Editing a minibinder against phosphoribosyl-ATP pyrophosphatase

The target is phosphoribosyl-ATP pyrophosphatase, an enzyme of histidine biosynthesis, here from Pseudomonadota. The site is mostly helical and rich in glutamate and aspartate, with some aromatic and basic residues alongside.

Target sequence: MKPPSGQDIFAVLDRALAERSQADAAKSYTASLYAGGTEKICAKISEEADEVVEAAAENDDNHVVHEIADLWFHCMVLLQSRGLNAQAVQDELARRFGVSGHDEKAARHGGGESRHD

The starting design is a 94-residue minibinder: DIEDESMHIRSLARSPPEEVASVLDGAPNSPLIAEAAVSLYRRLTRRVAKFAREGDPGLPDARESRRIVRRQLERRAPSAPPALRAEIERLLAQ

A model of the two together, with the target as the first chain:
């Protein structure tokens, strides 16, 4: 049996993060974030954003990638805590950059997609 | 689960040294955990340098946490994949 394609890592992470919402907060870091709620999750997002800024000041591209991955992880925890997922963010970026513009009919977009203003 | 524990370890740079020790002592022997510890070591190295420059009262704790992570990396390096082991050895030689 082959593992799922790595090209859809956001879908894999979304499933894992959703599963961890059922885990014991004493035994799972992700579950402890959910238990701490929006305030705890947002505090971690702020910390990781600081690490990204510090990494950007260095001459080490791998460090920047690692810190952004850590930031994205915590952003995805926030999305999951609100009943959203990474697809919602991808859809909003696609809307802004015209990637899905041919299919923006109102009926299709009235179906409960989450969007940035 | 190892991915969840990896993210926990990566998030410890601002945690008390005793929490750093406790989490790392309980973590499995895995390349993903060793990678997380490398990331934490780099963050702590930057915090130590920053706190030293600024005279921050958190400097002793940051140094202690870095020492704890150094010992963990020393323990884990022999069983790490070759590229990761080389990275660990390079970091610790600094």
């Amino acid at each position: 049996m082959k593992p799922p394609s790595g090209q859809d890592i956001f879908a894999v992470l979304d499933r894992a993060l959703a599963e961890r919402s059922q885990a014991d907060a004493a035994k799972s870091y992700t579950a402890s974030l959910y238990a701490g709620g929006t305030e705890k999750i947002c505090a971690k997002i702020s910390e990781e954003a600081d690490e990204v800024v510090e990494a950007a000041a260095e001459n080490d591209d791998n460090h920047v990638v690692h810190e952004i991955a850590d930031l994205w992880f915590h952003c995805m925890v926030l999305l999951q805590s609100r009943g959203l997922n990474a697809q919602a963010v991808q859809d909003e970026l696609a809307r802004r950059f015209g990637v899905s513009g041919h299919d923006e009919k109102a009926a299709r977009h009235g179906g409960g997609e989450s969007r940035h203003d | 689960d190892i991915e969840d524990e990896s993210m926990h370890i990566r998030s410890l740079a601002r945690s008390p040294p005793e929490e750093v020790a406790s989490v790392l002592d309980g973590a499995p022997n895995s390349p993903l955990i060793a990678e997380a510890a490398v990331s934490l070591y780099r963050r702590l190295t930057r915090r130590v340098a920053k706190f030293a420059r600024e005279g921050d009262p958190g400097l002793p704790d940051a140094r202690e946490s870095r020492r704890i992570v150094r010992r963990q990396l020393e323990r884990r390096a022999p069983s790490a994949p070759p590229a990761l082991r080389a990275e660990i050895e390079r970091l610790l030689a600094q």

All structures and outcomes here are computed, and none has been checked by experiment. Each variant is made from, and compared with, the current lead, meaning the best design so far.

Arg46Ile, in the binder's third helix, comes out behind in the prediction. Arginine forms salt bridges with target Glu51, Glu58 and Glu67, while isoleucine only grazes Glu54 and Glu58. Losing the charge pairing probably explains the cost.

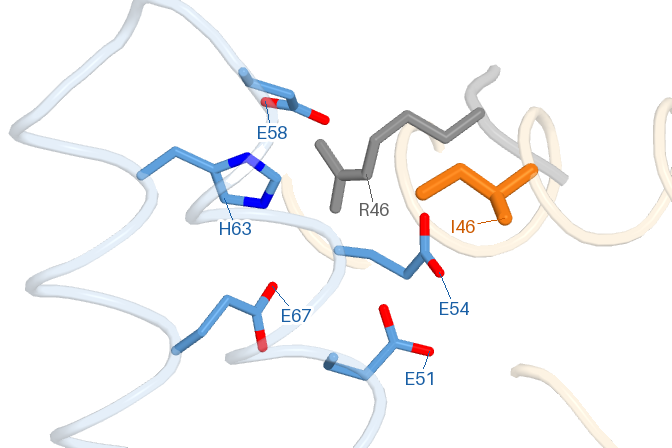
Arg46Ile near target Glu51, Glu58 and Glu67, with the old side chain gray, the new one orange and target residues blue. Only one of the repeated predictions is pictured each time, with dashes for its possible hydrogen bonds; the text goes by what most predictions agree on, which may be fewer bonds.

With Arg14Glu, computed binding goes down. This loop arginine rests against target Glu47 and pairs with Asp50. Glutamate loses the pairing and brings a negative charge close to Glu47, which likely repels it.

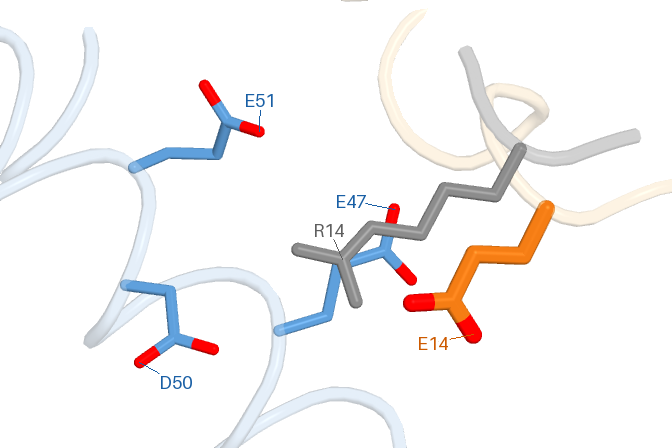
Arg14Glu beside target Glu47, Asp50 and Glu51.

Arg46Ile + Lys50Pro brings a large predicted loss. The binder can no longer be placed reliably, so its new contacts are unknown. Binder Lys50 only brushes target Glu54 in the current lead, but proline may disrupt the third helix, compounding the loss of the arginine's salt bridges.

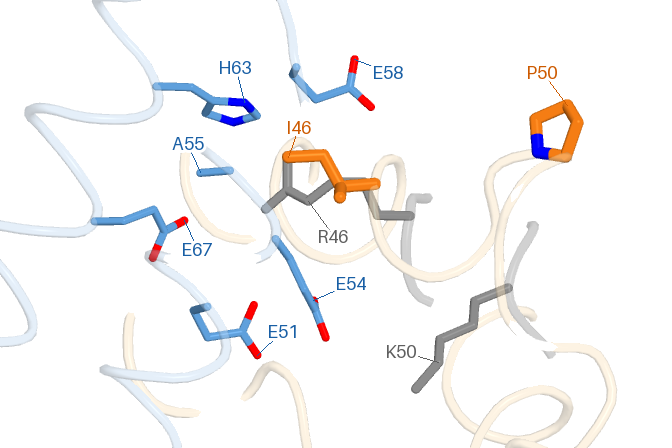
Arg46Ile + Lys50Pro with target Glu51, Glu54, Glu58 and Glu67.

Glu3Asp leaves predicted affinity about the same. In the binder's first helix, a marginal contact with target Arg20 becomes a salt bridge, without evident benefit. The edit is not kept.

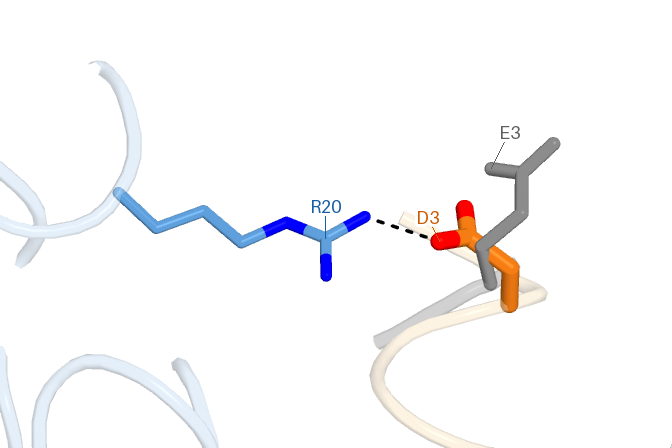
Glu3Asp beside target Arg20.

Predicted affinity falls sharply with Arg43Tyr + Arg46Tyr. Binder Arg43 normally pairs with target Glu48, Glu67 and Asp70. Its replacement lies against Glu51 and His63 and hydrogen-bonds to Glu54, while the other tyrosine meets Glu54 and Glu58. These neutral contacts seem a poor trade for salt bridges, though the cost cannot be divided between the edits.

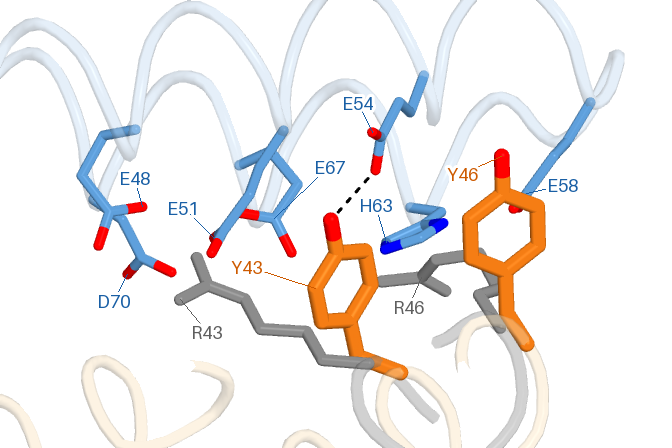
Arg43Tyr + Arg46Tyr among target Glu48, Glu51, Glu54, Glu58, His63, Glu67 and Asp70.

Arg10Tyr gives a predicted loss. Either side chain only skims target Asp70, so the cause may be indirect. Binder Asp4 stops packing against target Ser28, and binder Met7 against Tyr29 and Asp70, although binder Arg14 gains a salt bridge to Glu54.

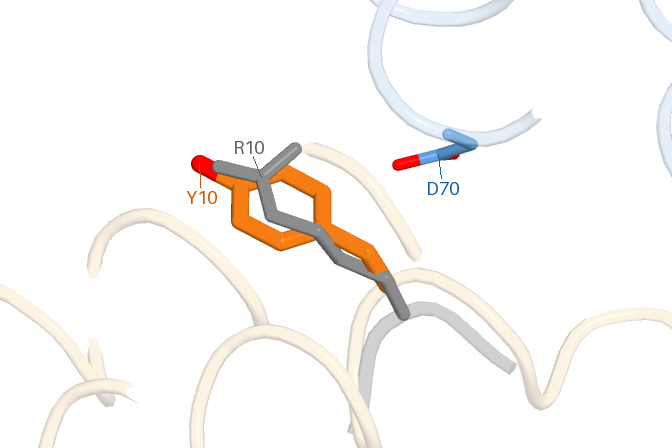
Arg10Tyr beside target Asp70.

For His8Leu, predicted affinity decreases. Both side chains reach from the first helix to target Tyr29, and the contacts do not explain the difference.

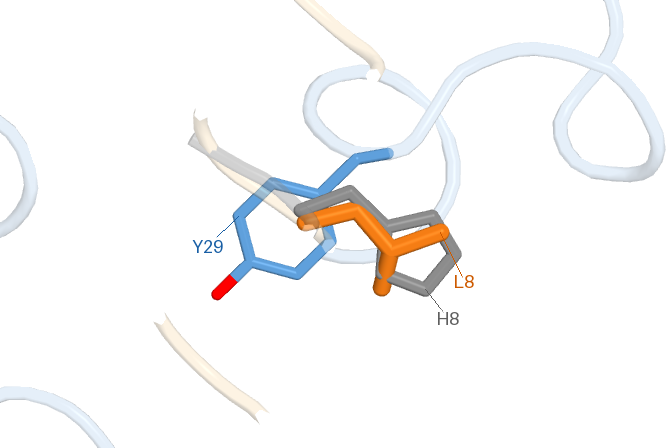
His8Leu beside target Tyr29.

Met7Tyr comes out ahead in the prediction and becomes the current lead. This first-helix methionine sits against target Tyr29, Asp70 and Phe73, and tyrosine keeps the aromatic partners. Meanwhile, binder Glu3 gains a salt bridge to target Arg20, and binder Arg10 settles against Asp70. The benefit may come from ring packing, these neighboring adjustments, or both.

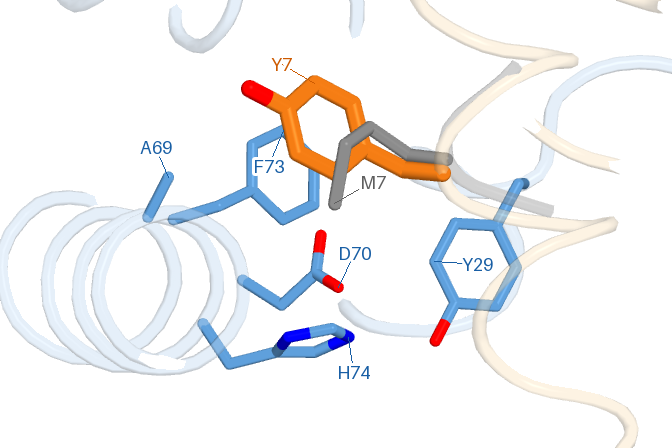
Met7Tyr with target Tyr29, Asp70 and Phe73.

Computed binding goes down with Asp1Arg. The aspartate at the binder's N-terminus forms a salt bridge with target Arg20. Arginine cannot pair with that like charge and hardly reaches target Lys27, which plausibly accounts for the drop.

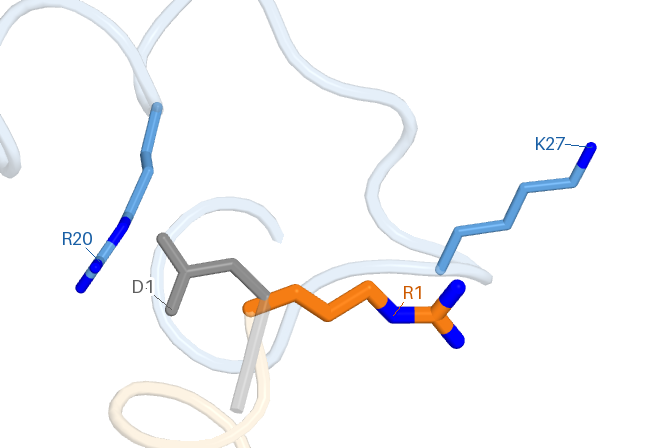
Asp1Arg near target Arg20 and Lys27.

Asp1Ile comes out about level in the prediction and is not kept. Isoleucine trades the salt bridge for packing against target Arg20, suggesting that contact with this residue can serve without a negative charge.

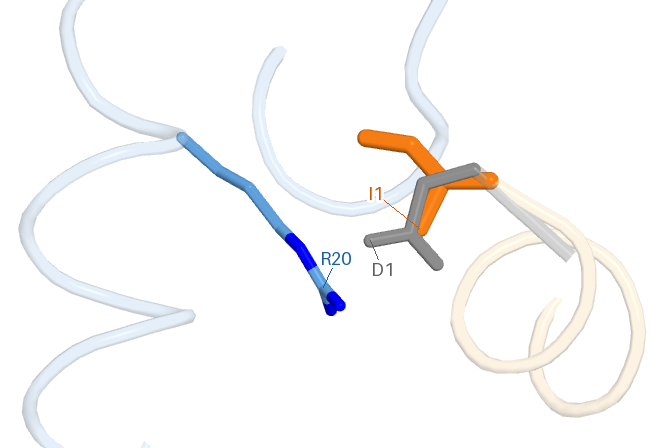
Asp1Ile beside target Arg20.

Ser11Tyr falls far behind in the prediction. This first-helix serine hydrogen-bonds to target Tyr29 and, through its own backbone, to Lys44. A bulky ring may not fit here, but the variant yields no trustworthy arrangement of the complex to inspect.

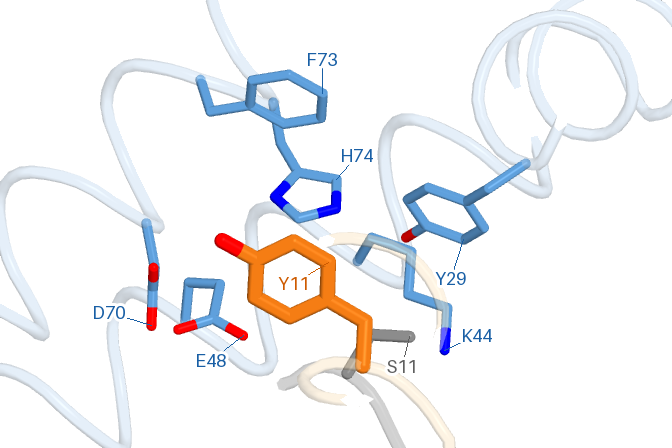
Ser11Tyr with target Tyr29, Lys44 and His74.

With Tyr7Asn, computed binding is roughly unchanged, and tyrosine stays. The smaller, polar asparagine still lies against target Tyr29 and Phe73, so an aromatic ring appears unnecessary at this position.

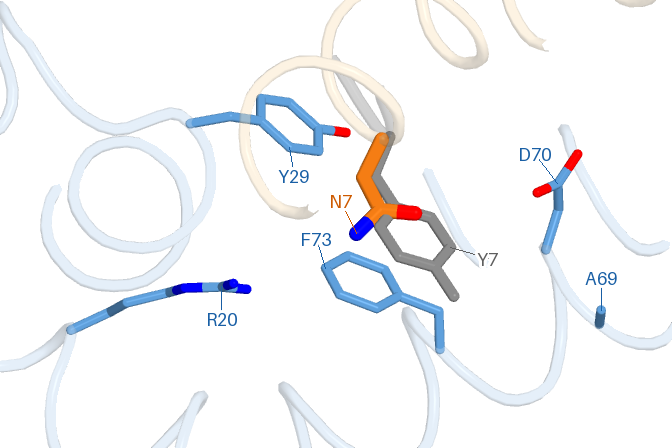
Tyr7Asn with target Tyr29 and Phe73.

Asp4Gly produces a large predicted loss. From the first helix, aspartate forms a salt bridge with target Arg20 and hydrogen bonds with Ser28, Thr30 and the backbone of Tyr29 and Thr30. Glycine retains only faint contacts. Removing this network is the likely cause, and glycine may also loosen the helix.

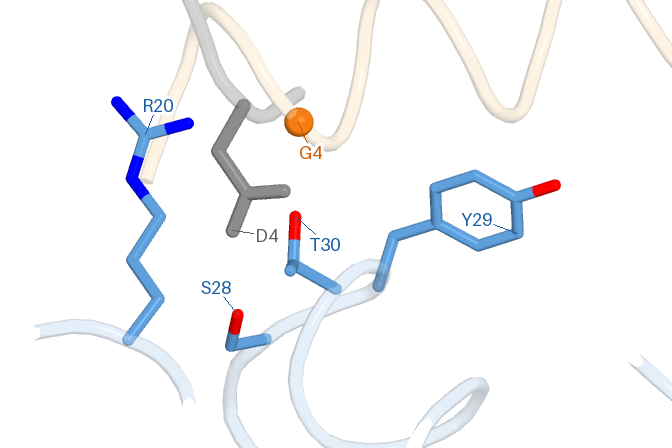
Asp4Gly with target Arg20, Ser28, Tyr29 and Thr30.

Predicted affinity rises with Arg43Lys, which joins Met7Tyr in the current lead. Lysine preserves the salt bridges to target Glu48, Glu67 and Asp70 and the contact with Glu51, and adds packing against Glu67. Its compact charged tip may fit this acidic cluster better than arginine's broad one.

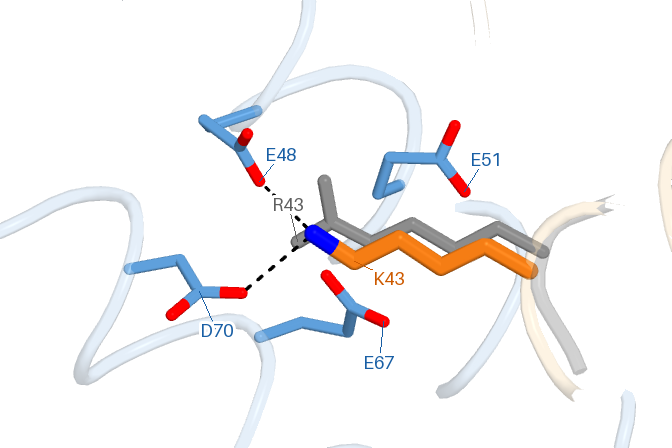
Arg43Lys among target Glu48, Glu51, Glu67 and Asp70.

Asp4Thr + Ser11Thr sends computed binding down steeply. Binder Thr4 touches target Arg20 and Thr30 but lacks aspartate's salt bridge and hydrogen bonds. Binder Thr11 gains contacts with Lys44 and His74 while losing the hydrogen bond to Tyr29. Farther away, binder Arg42 loses its hydrogen bond to target His63. Either edit, or both, could be responsible.

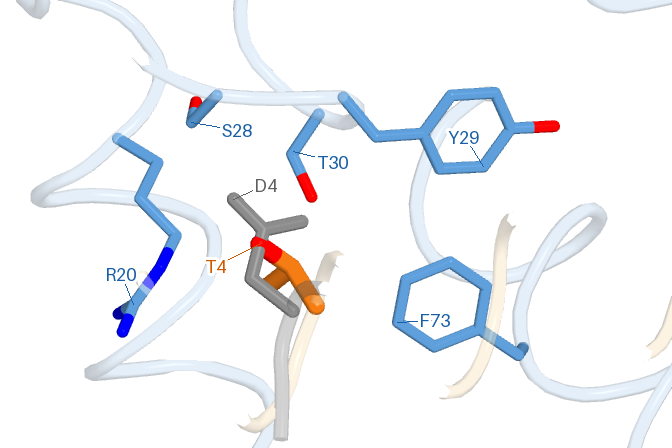
Asp4Thr with target Arg20, Ser28, Tyr29 and Thr30.

Arg14Gly makes little difference to predicted affinity and is not kept. Glycine gives up the contacts with target Glu47 and Asp50, so these appear dispensable. That suggests the earlier glutamate suffered more from repulsion than from a missing salt bridge.

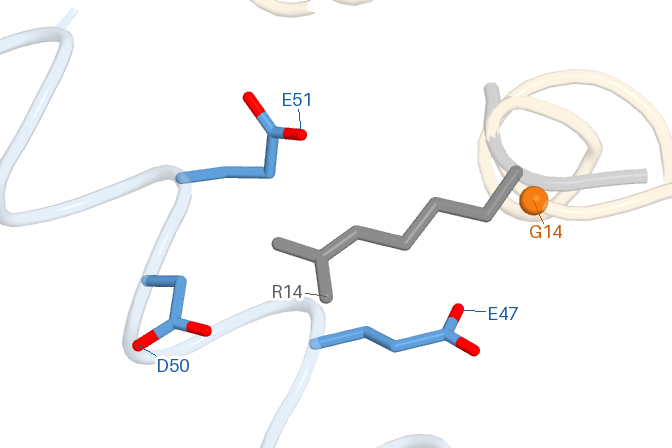
Arg14Gly near target Glu47, Asp50 and Glu51.

Ser15Val + Arg42His gives a predicted gain, and both edits enter the current lead. The loop serine just brushes target Lys44, and valine has no consistent partner. In the third helix, histidine packs against and hydrogen-bonds to target His63, as arginine does. Binder Ser11 gains packing against target Tyr29, but the contacts offer no clear explanation, and neither edit can be credited alone.

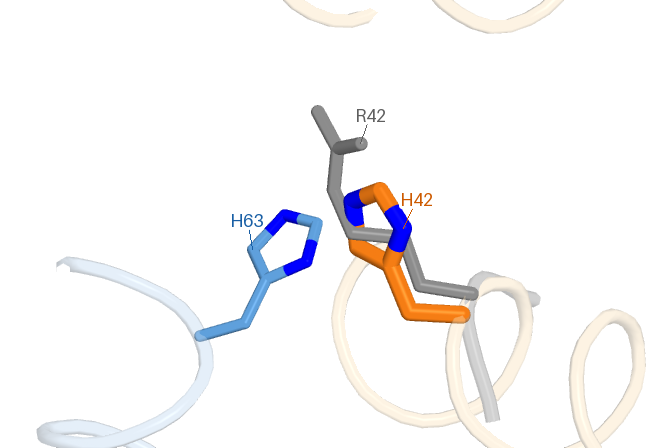
Arg42His beside target His63.

With Arg10Tyr + Ser11Gly, predicted affinity decreases greatly. Tyrosine keeps the contact with target Asp70 and adds His66. Glycine retains the backbone hydrogen bond to target Lys44 but loses serine's packing and its bond to Tyr29. Binder Asp4, His42 and Lys43 also shed some packing. Since Arg10Tyr alone is unfavorable in an earlier design, glycine may not bear all the blame.

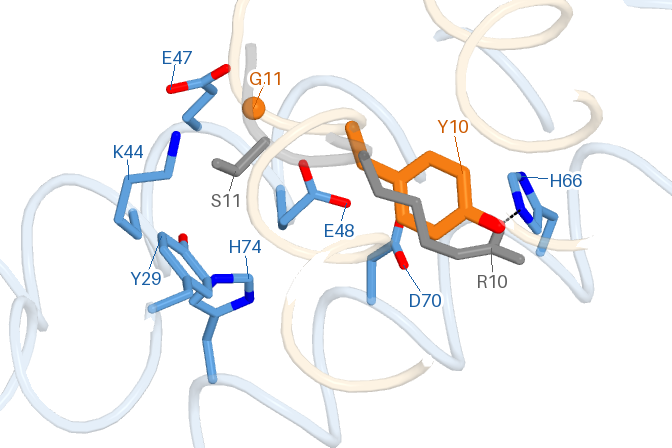
Arg10Tyr + Ser11Gly with target Tyr29, Lys44, His66 and Asp70.

Ser11Ile + Arg14Tyr comes out far behind in the prediction. Isoleucine touches target Tyr29 without serine's hydrogen bonds to it and Lys44. Tyrosine exchanges the salt bridge to target Asp50 for hydrogen bonds to Glu51 and the Glu47 backbone. The result fits a preference for serine at binder position 11, though this pair does not isolate it.

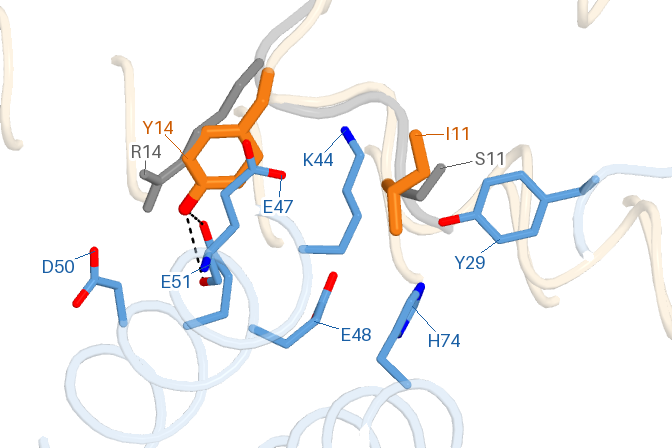
Ser11Ile + Arg14Tyr with target Tyr29, Lys44, Glu47, Asp50 and Glu51.

The best design overall carries Met7Tyr + Ser15Val + Arg42His + Arg43Lys. It comes out far ahead of the start in the prediction, with a confidently modelled interface.

Final sequence: DIEDESYHIRSLARVPPEEVASVLDGAPNSPLIAEAAVSLYHKLTRRVAKFAREGDPGLPDARESRRIVRRQLERRAPSAPPALRAEIERLLAQ

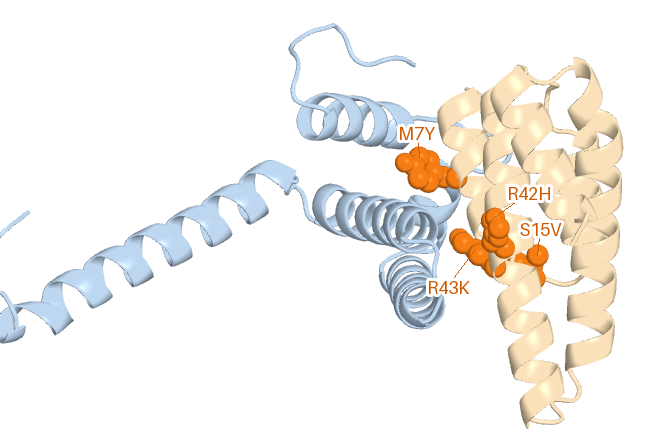
The final complex, with the target pale blue, the binder pale orange and the side chains that differ from the start as orange spheres.

The predictions favor a binder that meets this target with polar contacts from its first helix and positive charge from its third. In the first helix, they favor aspartate at position 4, facing target Arg20 and the stretch from Ser28 to Thr30, and a small, hydrogen-bonding serine at 11, facing Tyr29 and Lys44. Against the target's aromatic rings, tyrosine or asparagine serves at binder position 7, and histidine is preferred to leucine at 8.

In the third helix, the predictions favor lysine at 43 and arginine at 46, paired with the target's acidic patch of Glu48, Glu51, Glu58, Glu67 and Asp70. Binder His42 and Val15 are supported only as a pair, while positions 1, 3 and 14 allow some freedom. The changes to avoid are like charges near target Arg20 or Glu47, neutral replacements for the residues bridging to the acidic patch, tyrosine at binder position 10, loss of binder Asp4 or Ser11, and probably proline within the third helix.